# Fitting an antibody to a charged and greasy surface on SdhE

How can one binder satisfy acidic, basic and oily groups that lie side by side? Burying hydrophobic surface is favorable, but burying a charge without a partner is costly. This is the problem posed by a largely helical site on SdhE, an FAD assembly factor from a Rhodospirillaceae bacterium. Every structure and outcome here is computed, and none is measured.

Target: MDDRRKRILYRANHRGMTETDRLLGGFADAHLDAMTGPELDEFELLLDQGDNELLSWILADAPDNPDFAGNLVLKRIIAFKNNL

Starting antibody Fv: VH: QVQLQQSDAELVKPGASVKISCKASGYTFTSNRMHWVKQKPEQGLEWIGYISPSWGIAKYNEKFKGKATLTADKSSSTAYMQLNSLTSEDSAVYFCKMELKQYWGQGTTLTVSS VL: DIVMTQSQKFMSTSLGNRVSVTCKASQNVLIFLAWFQQKPGQSPKTLIYSISKRKSGVPDRFTGSGSGTDFTLTINNVQSEDLAEYFCQQGLSTSLTFGGGTKLEIK

Predicted structure:
Amino acid sequence: MDDRRKRILYRANHRGMTETDRLLGGFADAHLDAMTGPELDEFELLLDQGDNELLSWILADAPDNPDFAGNLVLKRIIAFKNNL
Amino acid sequence: QVQLQQSDAELVKPGASVKISCKASGYTFTSNRMHWVKQKPEQGLEWIGYISPSWGIAKYNEKFKGKATLTADKSSSTAYMQLNSLTSEDSAVYFCKMELKQYWGQGTTLTVSS
Amino acid sequence: DIVMTQSQKFMSTSLGNRVSVTCKASQNVLIFLAWFQQKPGQSPKTLIYSISKRKSGVPDRFTGSGSGTDFTLTINNVQSEDLAEYFCQQGLSTSLTFGGGTKLEIK
Repeated sequence: MDDRRKRILYRANHRGMTETDRLLGGFADAHLDAMTGPELDEFELLLDQGDNELLSWILADAPDNPDFAGNLVLKRIIAFKNNL
Repeated sequence: QVQLQQSDAELVKPGASVKISCKASGYTFTSNRMHWVKQKPEQGLEWIGYISPSWGIAKYNEKFKGKATLTADKSSSTAYMQLNSLTSEDSAVYFCKMELKQYWGQGTTLTVSS
Repeated sequence: DIVMTQSQKFMSTSLGNRVSVTCKASQNVLIFLAWFQQKPGQSPKTLIYSISKRKSGVPDRFTGSGSGTDFTLTINNVQSEDLAEYFCQQGLSTSLTFGGGTKLEIK
């Protein structure tokens, strides 16, 4: 596991909020290994966001921030949540 | 189409070890955490832990640290649980369970008897 | 750990009746609440996930409701094949926890 993926995995699992740890950490455990460079870029942008914003977007099945409307990793996390 | 097929029932003596398998088919094995759950005849369900097949990372219920060891073999799509230093308290049915889509294995009965 | 409590261990009903199985979480579990059925000698079968969503193949007489910490599985028009034990499970934490179970008896 390279250093970039190692940091993403750690950040996804150590948000400090059980809900986002569950969703982002679980998603990363399942999918991070196979992600492309552009997907890693998109995931890192999501990891920079606050937990309350991320949680609200995921539970509403859509972001309320237009900068993230095209983020494909967010769409995959939403799909992950809908299969829990 | 998703199937979790567990190994056969075990009858073992106290102090022995056992390794229970859970062979997965019908989905991408590495895309799903595999949970293990204990059920005693008169008791409810107890979570043992999970294994992340993609990373080989396991997490355990504190009660089962040192008792259970969870592993996965990507090449055979098989999760394993080893139980050590068996006592009569370990006699139970053990289930593997997918985290996503919530499929269950058929169960493996472990009987620890002198 | 998130403690899941099913205060009713046994329930008794008649064919065609409506029964409600309750479950209480020690903290908010959001939408991550599932119900499963276990018949004697069998593995659990998932009925409901995300509080109220029926898994494919589950009859519509099974409904889930509730929010936050208080959840209910309702079985309408109880059938003889509903003789089983019913468990709730929280899935918010990866450290899964289960209710103690409610055994449904049909008179």

Binder residues are marked HC (heavy chain) or LC (light chain), and unmarked residues are the target's. Numbering runs sequentially along each chain. Each round is compared with the parent sequence, the best design so far, and mutations carry forward only if they improve on it.

## Round 1

Q: In HC Leu100→Phe / LC Leu92→Phe, the HC leucine starts against Phe80, Asn83 and Leu84. The LC leucine rests on Thr18 and Glu19, its backbone hydrogen-bonded to Arg22. Is the variant predicted to bind more tightly than the parent sequence?

A: No, far less tightly. No reliable pose emerges. Either ring may be too bulky for its site.

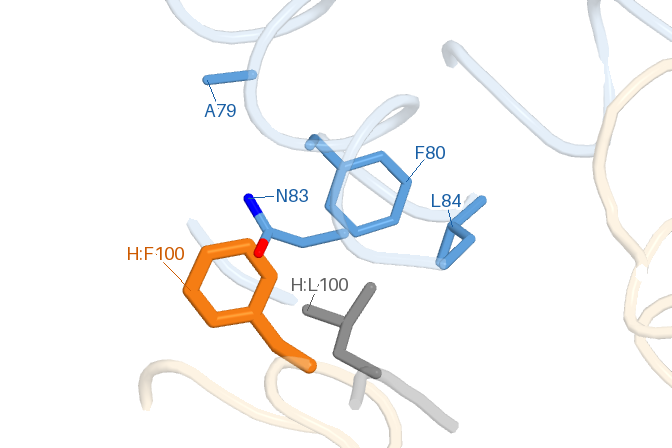
HC Leu100→Phe near Ala79, Phe80, Asn83 and Leu84, with the old side chain gray, the new one orange and target residues blue. The close-ups each come from a single predicted structure, whose polar contacts are dashed; some don't hold up in repeat predictions, and the text doesn't count them.

## Round 2

Q: HC Ser31→Tyr / LC Leu92→Ser replaces a serine grazing Ala30 and His31, and the leucine on Thr18 and Glu19. How would you describe the predicted impact on binding?

A: Negative, most likely. HC Tyr31 settles against Ala30 and His31, but LC Ser92 only skims Thr18, Glu19 and Arg22, losing the backbone hydrogen bond. LC Thr94 also leaves Arg22. These losses probably outweigh the new contact.

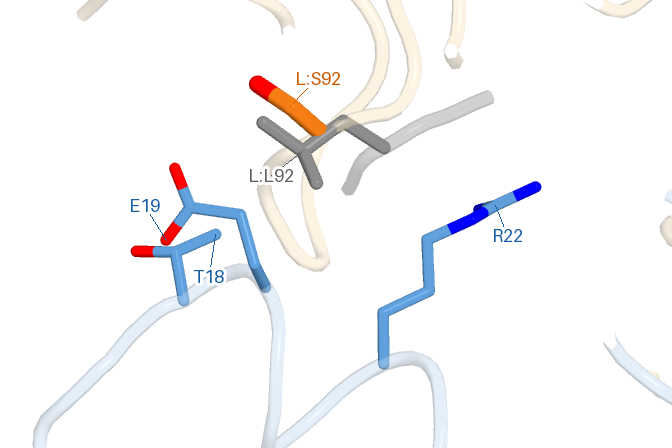
LC Leu92→Ser near Thr18, Glu19 and Arg22.

## Round 3

Q: HC Leu100→Gly / LC Leu92→Ile changes the leucines facing Phe80 and Thr18, respectively. Is it predicted to strengthen binding?

A: No, binding gets much weaker, with no dependable placement. Glycine gives up side-chain contact, while isoleucine branches nearer the backbone and may fit poorly.

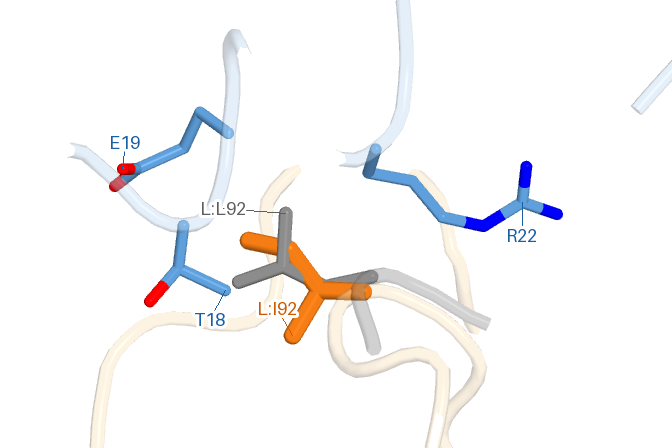
LC Leu92→Ile near Thr18, Glu19 and Arg22.

## Round 4

Q: HC Thr30→His / LC Leu30→His replaces a threonine brushing Asp29 and Ala30, and a leucine lying against Glu19. Is the binder expected to become stickier?

A: No, about equally sticky, so the parent sequence stays. LC His30 hydrogen-bonds to Glu19 and reaches Leu59, while HC His30 remains peripheral. Elsewhere, HC Ser31 meets Ala30 and LC Lys53 bonds to Asn82. The new bonds may merely replace bonds to water.

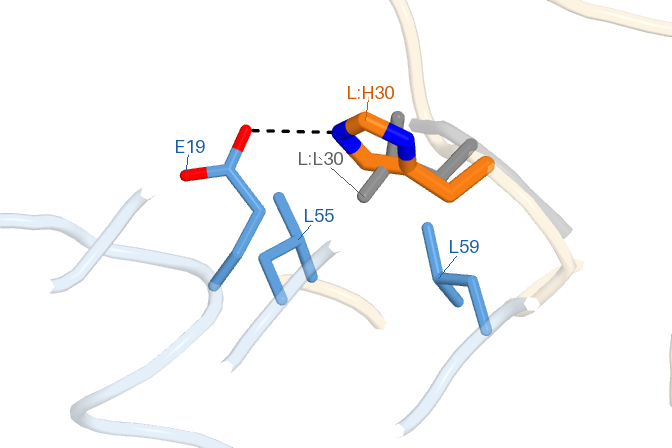
LC Leu30→His near Glu19, Leu55 and Leu59.

## Round 5

Q: HC Leu100→Phe / LC Phe32→Ser alters the leucine against Phe80, Asn83 and Leu84, and a ring touching Leu23 and Leu84. Is the prediction gain, loss or no change?

A: A large loss, without a trustworthy pose. Serine probably leaves the target's leucines poorly covered, though HC Phe100 could also be responsible.

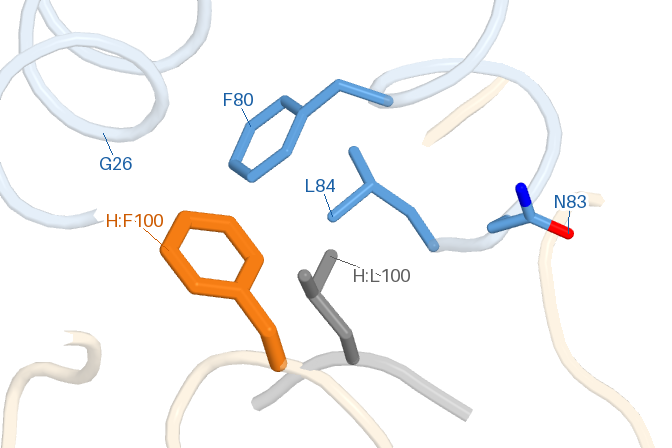
HC Leu100→Phe near Gly26, Phe80, Asn83 and Leu84.

## Round 6

Q: In LC Gly91→Ser / LC Ser95→Pro, the original glycine's backbone hydrogen-bonds to Arg22, while the original serine has no lasting target contact. Is the variant predicted to bind more tightly than the parent sequence?

A: No, far less tightly, and its placement is uncertain. Both mutations restrict backbone freedom and could distort the loop that holds Arg22.

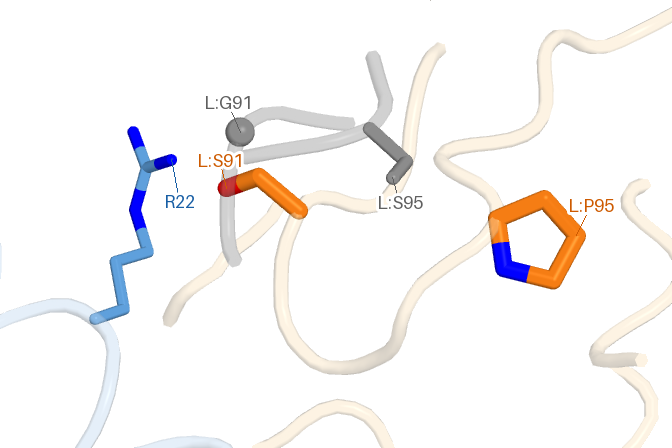
LC Gly91→Ser / LC Ser95→Pro near Arg22.

## Round 7

Q: HC Glu99→Gln / LC Leu30→Ser changes Arg22's salt-bridge partner and the leucine beside Glu19. What impact on binding is predicted?

A: Strongly negative, most likely, and no convincing complex forms. Glutamine resembles glutamate in shape but cannot balance Arg22's charge. The smaller LC side chain may add to the loss.

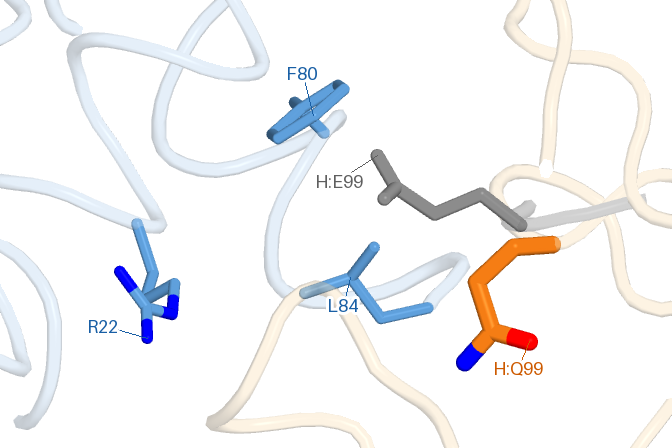
HC Glu99→Gln near Arg22, Phe80 and Leu84.

## Round 8

Q: LC Ser50→Glu / LC Ser93→Thr replaces serines that lightly touch Leu84 and Arg22, respectively. Is it predicted to strengthen binding?

A: No, binding gets much weaker, with no settled pose. A carboxylate may be unwelcome among the backbone oxygens near Leu84, though the threonine's effect cannot be separated.

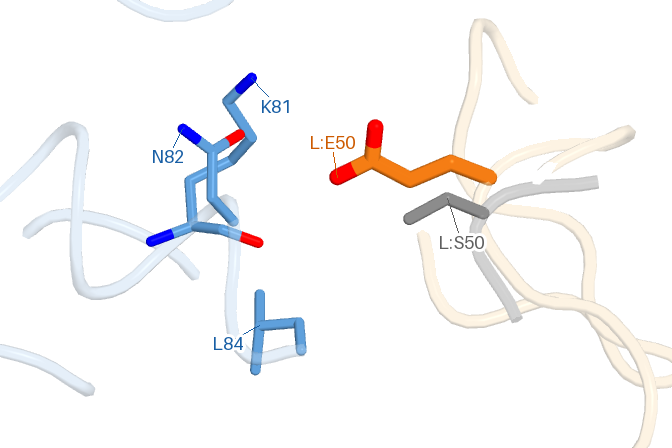
LC Ser50→Glu near Lys81, Asn82 and Leu84.

## Round 9

Q: HC Ser52→Tyr / HC Ser54→His enlarges two serines at the edge of Asp29, the second also near Asp33. Is the binder expected to become stickier?

A: No, less sticky. HC Tyr52 leans on Asp29 and bonds to Ala30's backbone, HC His54 bonds to Asp33, and LC Lys53 bonds to Asn82. However, HC Trp55 loses its packing against Asp29 and Leu32, suggesting that the larger neighbors displace it.

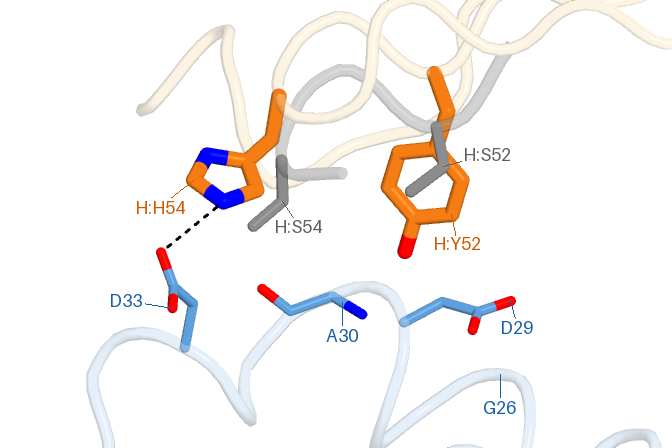
HC Ser52→Tyr / HC Ser54→His near Gly26, Asp29, Ala30 and Asp33.

## Round 10

Q: HC Glu99→Lys / LC Leu92→Arg replaces the glutamate paired with Arg22 and the leucine whose backbone bonds to it. Is the prediction gain, loss or no change?

A: A large loss, with no reliable pose. The salt bridge is impossible, and the added positive charges probably repel Arg22.

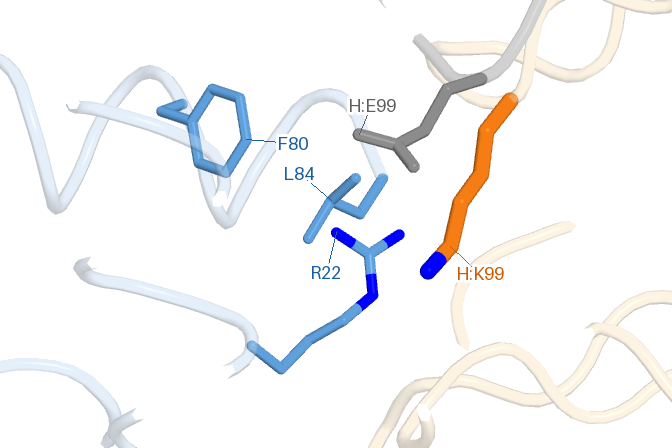
HC Glu99→Lys, overlaid on the parent sequence's pose, near Arg22, Phe80 and Leu84.

## Round 11

Q: In HC Ser52→Leu / LC Tyr49→Leu, the serine starts by grazing Asp29, and the framework tyrosine by grazing Asn82 and Leu84. Is the variant predicted to bind more tightly than the parent sequence?

A: No, about as tightly, so neither mutation is kept. HC Leu52 rests against Asp29 and HC Lys101 against Asn83, while LC Leu49 stays marginal. An oily group probably gains little beside an aspartate.

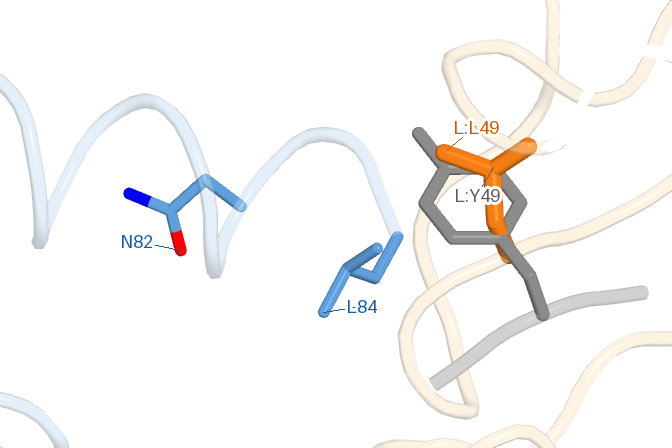
LC Tyr49→Leu near Asn82 and Leu84.

## Round 12

Q: HC Ser52→Asn / HC Leu100→Pro changes the serine near Asp29 and the leucine against Phe80, Asn83 and Leu84. How would you describe the predicted impact?

A: Strongly negative, most likely, with no credible placement. Proline could bend the loop and disturb the neighboring backbone bond from HC Lys101 to Asn83. The asparagine's role is unclear.

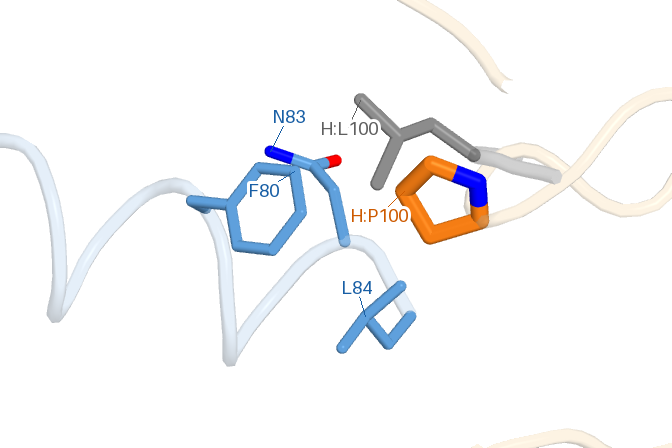
HC Leu100→Pro, overlaid on the parent sequence's pose, near Phe80, Asn83 and Leu84.

## Round 13

Q: HC Gln102→His / LC Ser50→Gln replaces two residues that only just reach Leu84. Is it predicted to strengthen binding?

A: Yes, it strengthens binding, and this becomes the parent sequence. HC His102 lies against Leu84. LC Gln50 touches Asn82 and hydrogen-bonds to the backbone of Lys81 and Leu84. HC Lys101 gains packing with Asn83, while LC Ile31 leaves Lys81. Unlike round 8's glutamate, glutamine can donate hydrogen bonds to backbone oxygens, which may explain part of the gain.

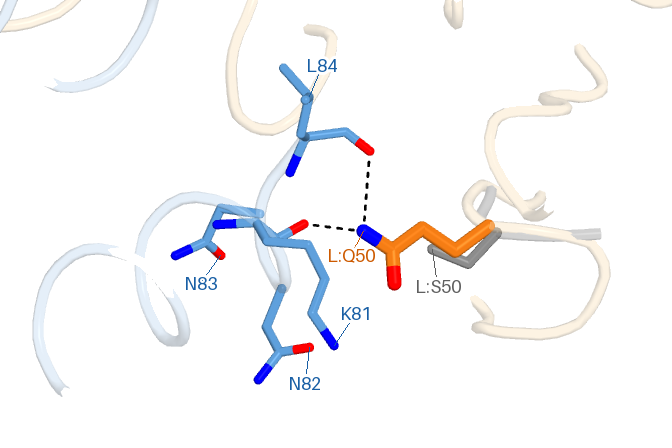
LC Ser50→Gln near Lys81, Asn82, Asn83 and Leu84.

## Round 14

Q: HC Ser31→Glu / HC Lys101→Phe changes the serine skimming Ala30 and His31, and the lysine that touches Asn83 and bonds to it backbone to backbone. Is the binder expected to become stickier?

A: Yes, stickier, and both mutations join the parent sequence. HC Glu31 settles against His31, and HC Phe101 keeps the lysine's contacts. Such small contact changes do not clearly explain the gain.

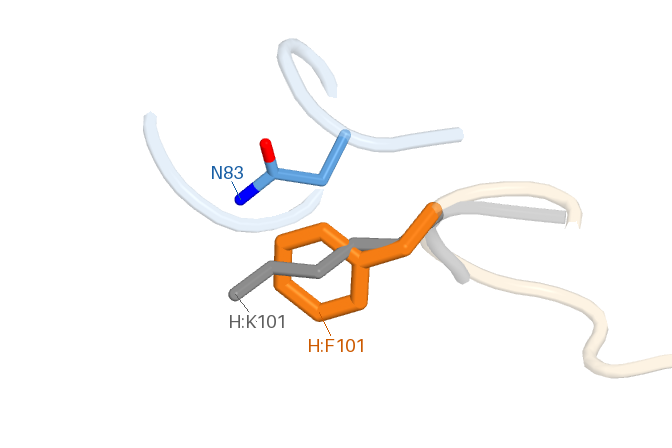
HC Lys101→Phe near Asn83.

## Round 15

Q: HC Tyr50→Arg / LC Phe32→Tyr replaces a tyrosine brushing Asp29 and the ring now contacting Leu23, Lys81 and Leu84. Is the prediction gain, loss or no change?

A: A large loss. HC Arg50 finds no steady partner, and LC Tyr32 retains only Leu84. The added hydroxyl may not suit this greasy spot, and the unpaired arginine may also cost something.

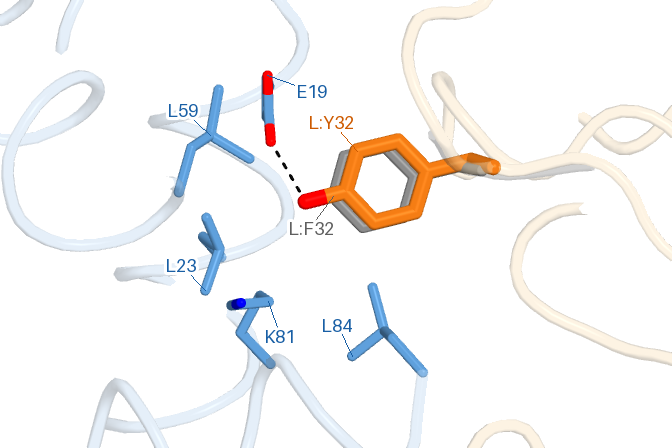
LC Phe32→Tyr near Glu19, Leu23, Leu59, Lys81 and Leu84.

## Round 16

Q: In HC Arg33→Ile / HC Leu100→Gln, the arginine starts salt-bridged to Asp29 but close to the like-charged Arg22. The leucine lies against Phe80, Asn83 and Leu84. Is the variant predicted to bind more tightly than the parent sequence?

A: Yes, more tightly, and both mutations are kept. HC Ile33 covers Asp29 and Ala30, while HC Tyr50 and HC Ser52 now hydrogen-bond to Asp29. HC Gln100 still touches Phe80 and Asn83 and adds a bond to Phe80's backbone. Relieved repulsion and new hydrogen bonds probably outweigh the lost salt bridge and the contacts HC Glu31 and LC Thr94 give up. Neither mutation can be credited alone.

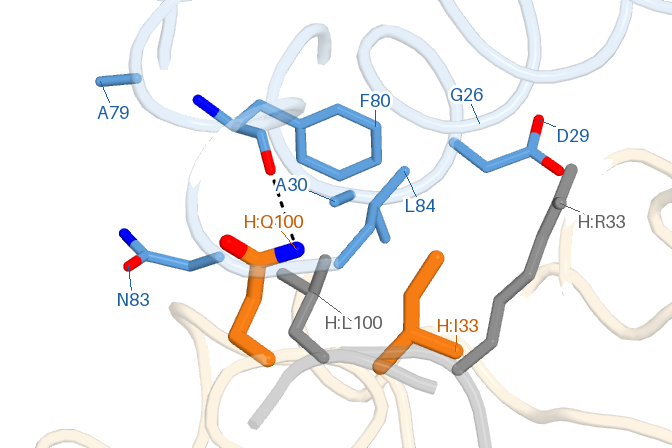
HC Arg33→Ile / HC Leu100→Gln near Gly26, Asp29, Ala30, Ala79, Phe80, Asn83 and Leu84.

## What this target wants

The best design combines the mutations of rounds 13, 14 and 16. It has a confidently modelled interface and is predicted to bind far better than the start.

Final sequence: VH: QVQLQQSDAELVKPGASVKISCKASGYTFTENIMHWVKQKPEQGLEWIGYISPSWGIAKYNEKFKGKATLTADKSSSTAYMQLNSLTSEDSAVYFCKMEQFHYWGQGTTLTVSS VL: DIVMTQSQKFMSTSLGNRVSVTCKASQNVLIFLAWFQQKPGQSPKTLIYQISKRKSGVPDRFTGSGSGTDFTLTINNVQSEDLAEYFCQQGLSTSLTFGGGTKLEIK

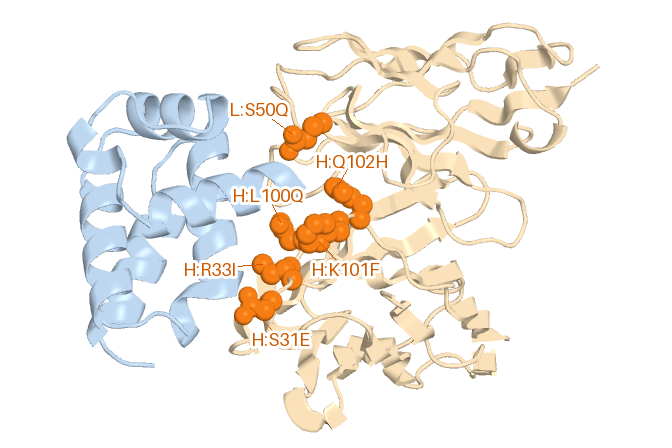
The whole final complex, with the target pale blue, the binder pale orange and side chains that differ from the start as orange spheres.

Around Arg22, the predictions favor an acid at HC Glu99 and the backbone bond from LC Gly91. Nearby, they favor LC Leu92 against Thr18 and Glu19.

Around Asp29, they favor hydrogen bonds from HC Tyr50 and HC Ser52, a salt bridge from HC Lys59, and uncharged HC Ile33. The greasy patches suit rings: HC Trp55 on Met1, Leu9 and Leu32, and LC Phe32 on Leu23 and Leu84.

From Phe80 to Leu84, they favor hydrogen bonds to the target's backbone, supplied by HC Gln100, HC Phe101, HC His102 and LC Gln50.

Because mutations came in pairs, the warnings are inferences. The predictions disfavor extra positive charge near Arg22, crowding beside HC Trp55, an acid at LC 50, hydroxyl-bearing replacements at LC 32, and phenylalanine, glycine or proline at HC 100.